The target is a Sel1 repeat family protein from a bacterium, and the sequence used here may be only one domain of it. Sel1 repeats are short helical motifs that stack side by side. The structures and the binding verdicts below all come from computational prediction; none has been measured in the laboratory.

Target sequence: MPLVSLFERLPLEEAMPRLVEGSLQPVTGPLAVLAEETAEGLPPAKQALVWLYIDDLERAHNLCQDDSSEMGSLLHAIVHRREGDFSNARYWLMRAGSLADEQSKSLVERVKATRGDEPELLSRQREEWKRLWDRD

The starting design is a minibinder of 88 residues.

Starting design: SRPENVEAMGRLYERFKGRLTPEAQAEFEALHAQLQEAVAALARVPPGSAAAKELRNRSSLLIRKQGAILRAFVSNDELEAAPEQIPV

In its predicted pose, two binder helices and the C-terminal loop face the target. On helix 3, Lys53 and Arg56 form salt bridges with target Asp66, Asn57 packs against target Asn62 and hydrogen-bonds to target Gln65, and Leu61 rests on target Leu24 and Glu58. Further along, Arg64 pairs with target Glu83 and Arg71 with target Asp85. On helix 4, Asn76 lies against target Phe86, Asp77 pairs with target Lys112, and Glu80 forms salt bridges with target Arg90 and Lys112. The interface is thus rich in charge, with basic residues on helix 3 and acidic ones on helix 4.

Each mutant is compared with the running best, which at first is the starting design.

## Arg56Asn/Arg64Leu

Both substitutions fall on helix 3. Arg56 forms a salt bridge with target Asp66. Arg64 does more: it pairs with target Glu83, hydrogen-bonds to target His61, and packs against His61, His80 and Glu83.

Predicted binding is greatly reduced, and the running best stays as it was. The model no longer places the binder with confidence, so there are no new contacts to read. Each substitution removes a positive charge that faced an acidic target residue, which probably hurts, but the pair cannot show which loss matters more.

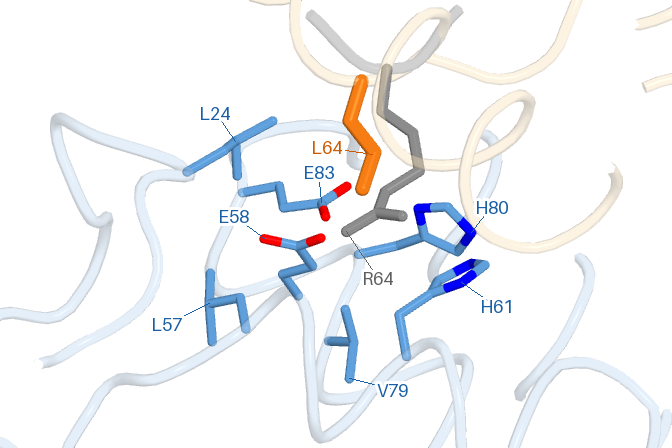
Arg64Leu, laid onto the earlier design's pose, with the old side chain in gray, the new one in orange and target residues including His61, His80 and Glu83 in blue. Each close-up shows one of several predicted models, with close polar atoms joined by dashes; the discussion ignores those that don't recur across predictions.

## Asn57Asp/Ala68Gln

Both positions are again on helix 3. Asn57 packs against target Asn62 and hydrogen-bonds to target Gln65, while Ala68 makes no steady contact with the target.

Predicted binding is improved, and this mutant becomes the running best, carrying Asp57 and Gln68 forward. Asp57 keeps both of the contacts Asn57 had. The Gln68 side chain gains a hydrogen bond to the backbone of target Gly22. Elsewhere, Arg64 adds a bond to the backbone of target Leu57, and the backbones of Ile86 and Val88 bond to target Asn88 and His76. A longer polar side chain at 68 plausibly helps by reaching a partner that alanine could not, though the two substitutions were not separated.

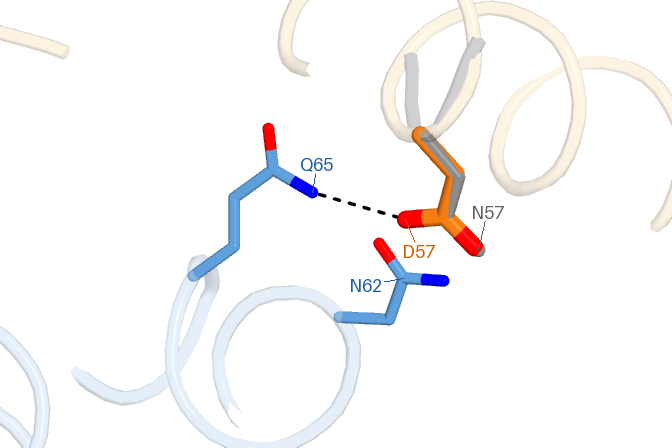
Asn57Asp beside target residues Asn62 and Gln65.

## Arg71Asn/Glu80Trp

Arg71, near the end of helix 3, forms a salt bridge with target Asp85, hydrogen-bonds to the backbone of target Glu83, and packs on Gly84 and Asp85. Glu80, on helix 4, packs on target Ser87 and pairs with target Arg90 and Lys112.

This mutant is computed to be strongly unfavorable, so Arg71 and Glu80 remain in the running best. No reliable pose emerges. Both new side chains are uncharged, so the salt bridges at both sites are no longer possible; that is a likely cause, with the blame unassigned between them.

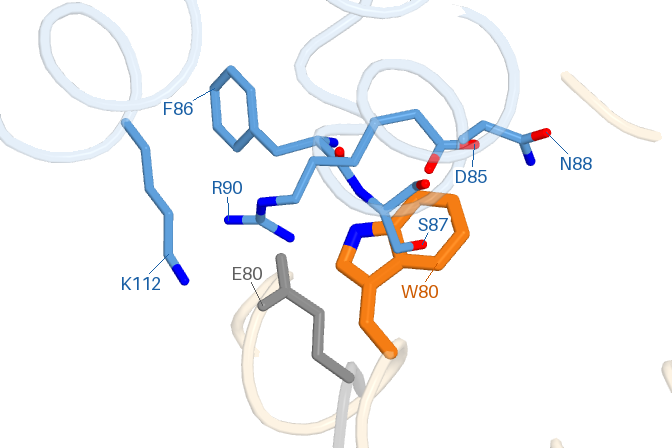
Glu80Trp, laid onto the earlier design's pose, near target residues Ser87, Arg90 and Lys112.

## Leu61Arg/Arg71Met

Leu61, midway along helix 3, packs against target Leu24 and Glu58. Arg71 holds the contacts with target Glu83, Gly84 and Asp85 just described.

Predicted affinity decreases sharply, and the running best is kept. The binder's placement is again uncertain. One substitution puts a charge where a greasy side chain met target Leu24, and the other removes a charge opposite target Asp85. Either could be harmful, and this mutant cannot tell them apart.

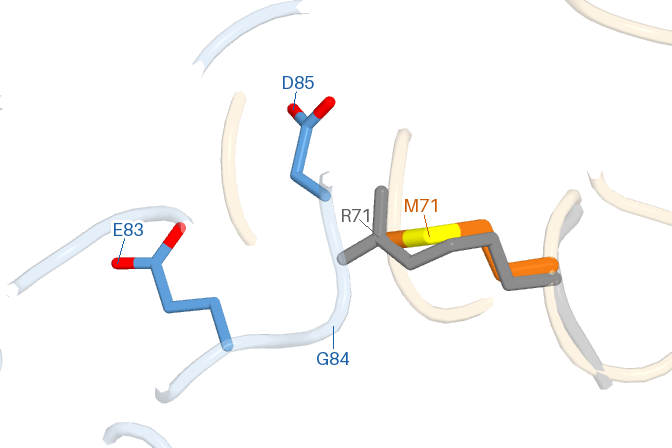
Arg71Met, laid onto the earlier design's pose, near target residues Glu83, Gly84 and Asp85.

## Glu80Ala

Here Glu80 changes alone. In the running best it packs on target Ser87 and forms salt bridges with target Arg90 and Lys112.

The substitution is predicted to impair binding badly, so Glu80 stays. Ala80 keeps only a marginal contact with target Ser87. Asn76 gains a hydrogen bond to the backbone of target Gly84, but Lys53 loses its salt bridge with target Asp66, and both Arg64 and Val88 lose packing on target His80. The simplest inference is that two basic target residues have lost their acidic partner.

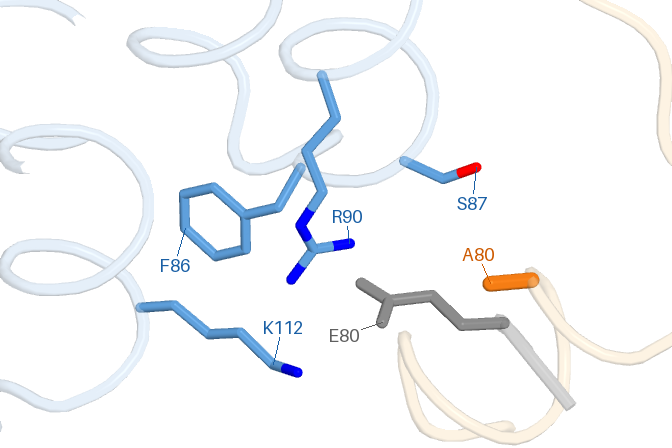
Glu80Ala near target residues Phe86, Ser87, Arg90 and Lys112.

## Arg71Met

This mutant carries one of the two substitutions tried earlier with Leu61Arg. Arg71 again starts out paired with target Asp85 and bonded to the backbone of target Glu83.

Predicted binding is much weaker, and Arg71 is retained. The binder now settles in a different pose, where Met71 packs on target Arg9, Pro30 and Leu34 and its backbone bonds to Arg9. Methionine is uncharged and cannot pair with Asp85, which may be why the original pose is not held. Arg71Met alone is therefore enough for a large loss, and the effect of Leu61Arg remains unknown.

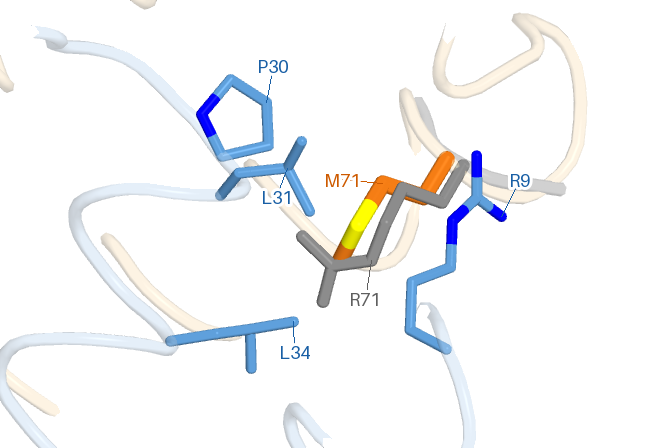
Arg71Met in its new pose, with the old binder laid onto it, near target residues Arg9, Pro30, Leu31 and Leu34.

## Glu80Arg/Pro87Phe

Glu80 has its salt bridges with target Arg90 and Lys112. Pro87, next to last in the C-terminal loop, packs on target Tyr91.

Predicted binding is reduced, though less drastically than with Glu80Ala, and neither substitution is carried forward. Arg80 packs on target Arg90, a residue of like charge, which is a likely penalty. Phe87 keeps the contact with target Tyr91 and adds one with target Asn88. Ser60 trades its bond to target His61 for one to target Gln65, while Gln68 loses its bond to Gly22 and packs on Leu24 instead. The separate effect of Phe87 cannot be read from this pair.

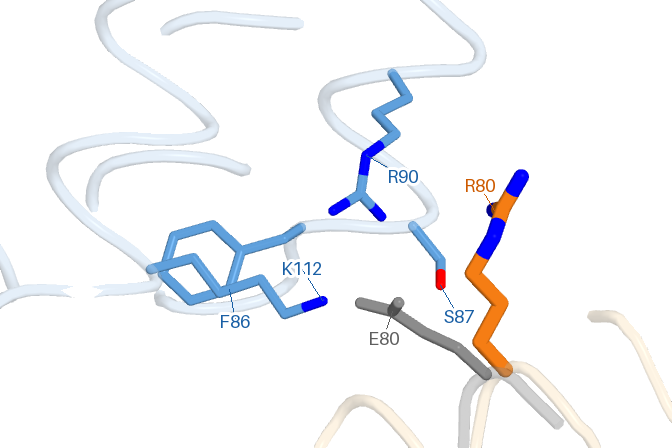
Glu80Arg near target residues Phe86, Ser87, Arg90 and Lys112.

## Asp57Glu/Arg71Ala

Asp57 packs on target Asn62 and hydrogen-bonds to target Gln65; Arg71 pairs with target Asp85.

The combination is computed to be highly unfavorable, and the running best keeps Asp57 and Arg71. The model gives no dependable placement. Alanine lacks both the length and the charge of arginine, which may account for much of the loss, but the contribution of Glu57 is hidden.

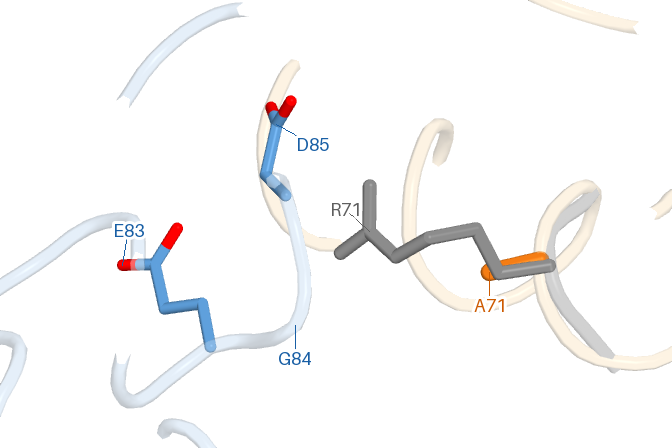
Arg71Ala, laid onto the earlier design's pose, near target residues Glu83, Gly84 and Asp85.

## Arg71Tyr/Asp77Ala

Arg71 makes its usual contacts with target Glu83, Gly84 and Asp85. Asp77, on helix 4, forms a salt bridge with target Lys112.

Predicted affinity falls steeply, and the running best does not change. No trustworthy pose is available. Tyrosine is large but carries no positive charge to offer target Asp85, and alanine cannot pair with target Lys112. Both losses may count.

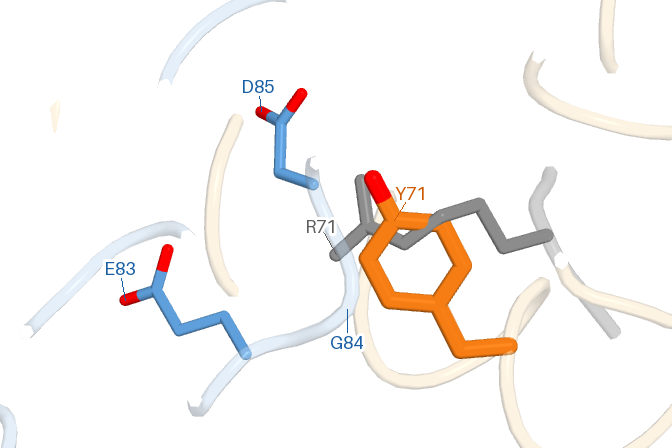
Arg71Tyr near target residues Glu83, Gly84 and Asp85.

## Lys65Leu/Asn76Thr

Lys65, on helix 3, has only a slight contact with target Leu24. Asn76, on helix 4, packs on target Phe86.

Binding is predicted to be far weaker, so both original residues stay. The pose is too uncertain to interpret, and the modest contacts at these two positions do not explain so large a drop.

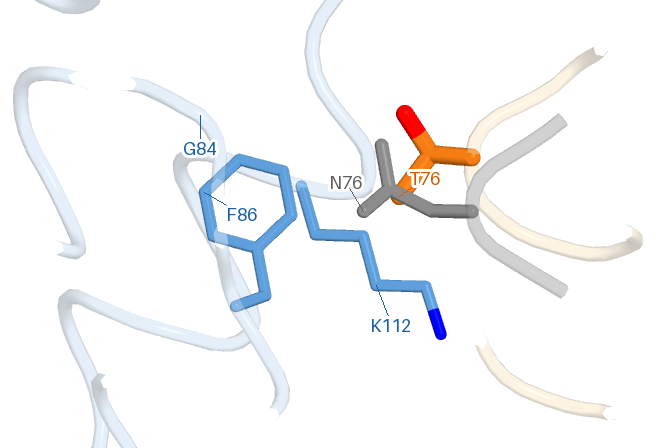
Asn76Thr near target residues Gly84, Phe86 and Lys112.

## Arg71Glu

Arg71, with its salt bridge to target Asp85 and its bond to the backbone of target Glu83, is the only residue changed.

Predicted binding is severely reduced, and Arg71 is kept. The binder cannot be placed confidently. Glutamate reverses the charge and would face acidic Asp85, so repulsion is a reasonable explanation.

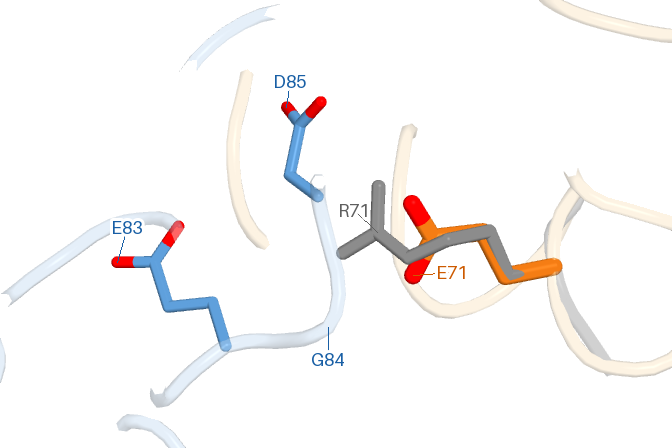
Arg71Glu, laid onto the earlier design's pose, near target residues Glu83, Gly84 and Asp85.

## Asp57Tyr/Val88Arg

Asp57 contacts target Asn62 and Gln65. Val88, the last residue, packs on target His80, and its backbone bonds to target His76 and Asn88.

The mutant is predicted to bind much more weakly, and neither substitution is adopted. Yet new contacts do form: Tyr57 packs on Asn62 and Gln65 and bonds to the backbone of Asn62, while Arg88 forms a salt bridge with target Asp85. Against these, Lys53 loses its contacts with target Asn62 and Asp66, and Val88's packing on His80 is gone. The gains apparently do not repay the losses.

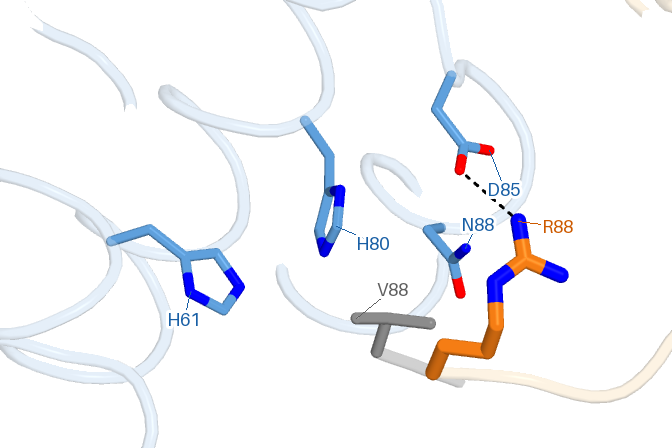
Val88Arg near target residues His61, His80, Asp85 and Asn88.

## Gln68Arg

In the running best, the Gln68 side chain hydrogen-bonds to the backbone of target Gly22.

Predicted binding is weaker, a plain loss rather than a collapse, and Gln68 stays. Arg68 actually makes more local contacts, bonding to the backbones of target Glu21 and Gly22 and packing on Gly22 and Leu24. Meanwhile Arg64 loses its bond to the backbone of Leu57, Ile86 its bond to Asn88, and Val88 its packing on His80. Those distant losses may matter, but the contacts do not settle the question.

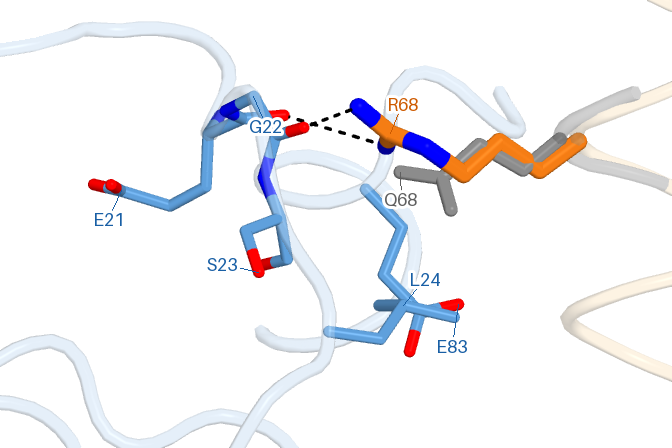
Gln68Arg near target residues Glu21, Gly22, Ser23, Leu24 and Glu83.

## Asp57Glu/Ile86Leu

Asp57 packs on target Asn62 and bonds to target Gln65. Ile86, in the C-terminal loop, bonds through its backbone to target Asn88.

Predicted binding is again greatly reduced, and the running best is unchanged. Glu57 still packs on Asn62 but no longer bonds to Gln65, and Leu86 barely meets Asn88. Lys53 also loses its contacts with target Asn62 and Asp66. Glutamate keeps the charge but is longer than aspartate, so size may matter at 57; Leu86 could equally share the blame.

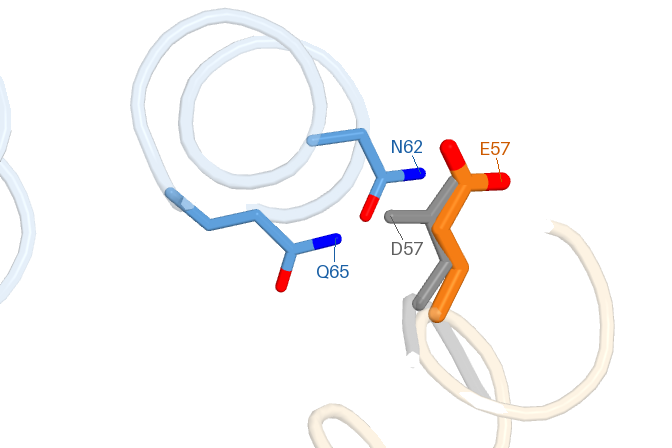
Asp57Glu near target residues Asn62 and Gln65.

## Arg64Asn

Arg64 pairs with target Glu83, bonds to target His61 and the backbone of Leu57, and packs on His61, His80 and Glu83.

This single substitution is computed to be very unfavorable, and Arg64 is retained. The predicted placement is unreliable. Asparagine is shorter and uncharged, so it cannot replace the salt bridge with Glu83, the likeliest reason for the loss.

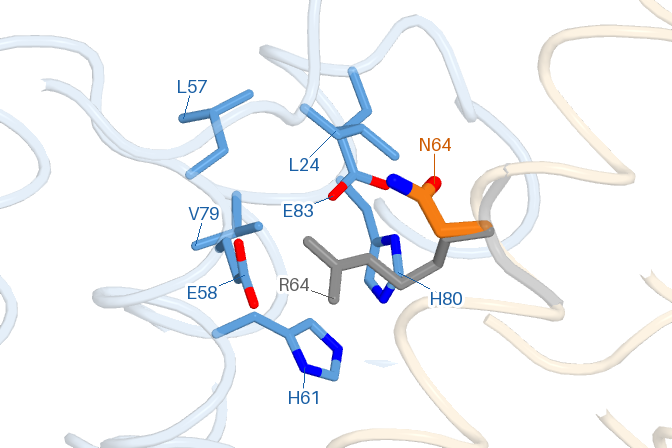
Arg64Asn, laid onto the earlier design's pose, near target residues including Leu57, His61, His80 and Glu83.

## Lys53Arg/Arg56Val

Lys53 bonds to the backbone of target Asn62 and forms a salt bridge with target Asp66, which Arg56 also pairs with.

Predicted affinity decreases greatly, and both original residues remain. No firm pose results. Arg53 keeps its positive charge, whereas Val56 cannot pair with Asp66, so the change at 56 is the more obvious suspect, though not an isolated one.

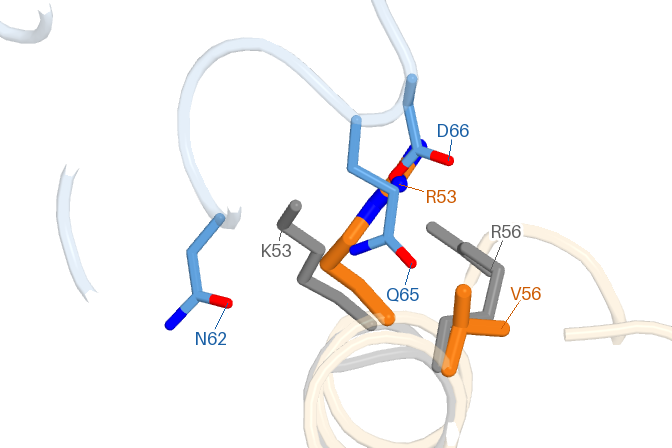
Lys53Arg and Arg56Val, laid onto the earlier design's pose, near target residues Asn62, Gln65 and Asp66.

## Pro87Tyr

Pro87 packs on target Tyr91 from the C-terminal loop, and it is the only residue changed.

The substitution is predicted to improve binding, and Tyr87 joins Asp57 and Gln68 in the running best. Tyr87 keeps the contact with Tyr91 and adds packing on target Asn88. Ser60 shifts its bond from target His61 to Gln65, Gln68 now packs on Leu24, and Val88 gives up its packing on His80. A larger, aromatic side chain probably suits this spot because it covers more of the target surface.

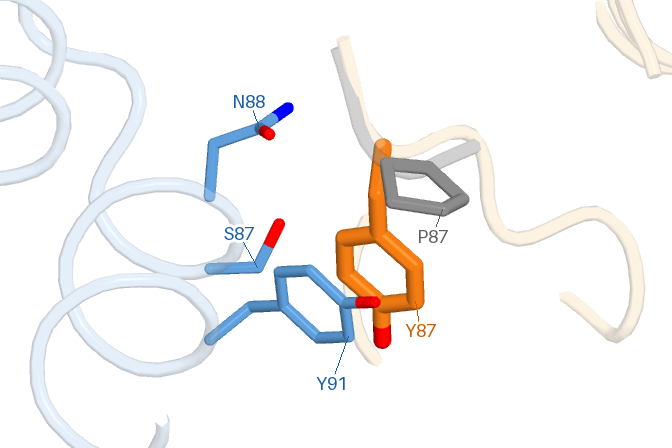
Pro87Tyr near target residues Ser87, Asn88 and Tyr91.

## The final design

The overall best is the starting design with Asn57Asp, Ala68Gln and Pro87Tyr. Its predicted binding is much stronger than that of the starting design.

Final design: SRPENVEAMGRLYERFKGRLTPEAQAEFEALHAQLQEAVAALARVPPGSAAAKELRDRSSLLIRKQGQILRAFVSNDELEAAPEQIYV

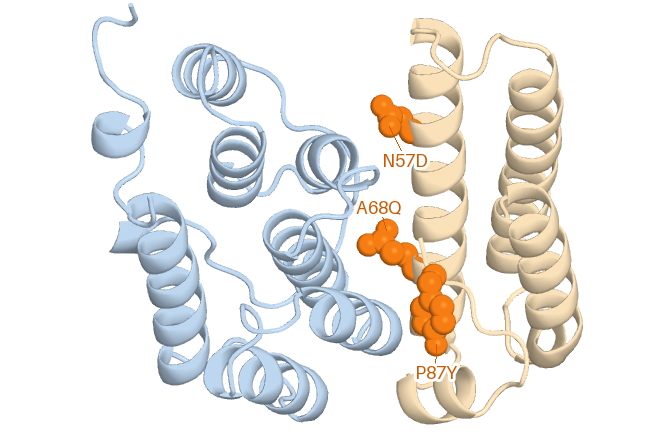
The whole final complex, with the target in pale blue, the binder in pale orange and the side chains of Asp57, Gln68 and Tyr87 as orange spheres.

## What this target wants from a binder

The predictions favor a binder whose charges complement the target's. The clearest requirement is arginine at 71, facing target Asp85: methionine or glutamate alone causes a large predicted loss, and every pair that replaces Arg71 also fails. Arginine at 64, facing target Glu83, is similarly supported, since asparagine alone is very damaging. Position 80 needs an acidic side chain for target Arg90 and Lys112; alanine alone is costly, and arginine or tryptophan fares poorly in pairs.

At 87, a broad aromatic side chain is favored, as tyrosine alone improves on proline. At 68, glutamine is preferred to arginine, a reminder that more local contacts need not mean stronger predicted binding. Aspartate at 57 arrived together with Gln68, so its own benefit is unproven, and glutamate and tyrosine there were tried only alongside other changes.

Lys53, Arg56, Leu61, Lys65, Asn76, Asp77, Ile86 and Val88 are best left alone until single substitutions clarify their roles. Above all, the predictions advise against removing or reversing a charge that already has an opposite partner on the target.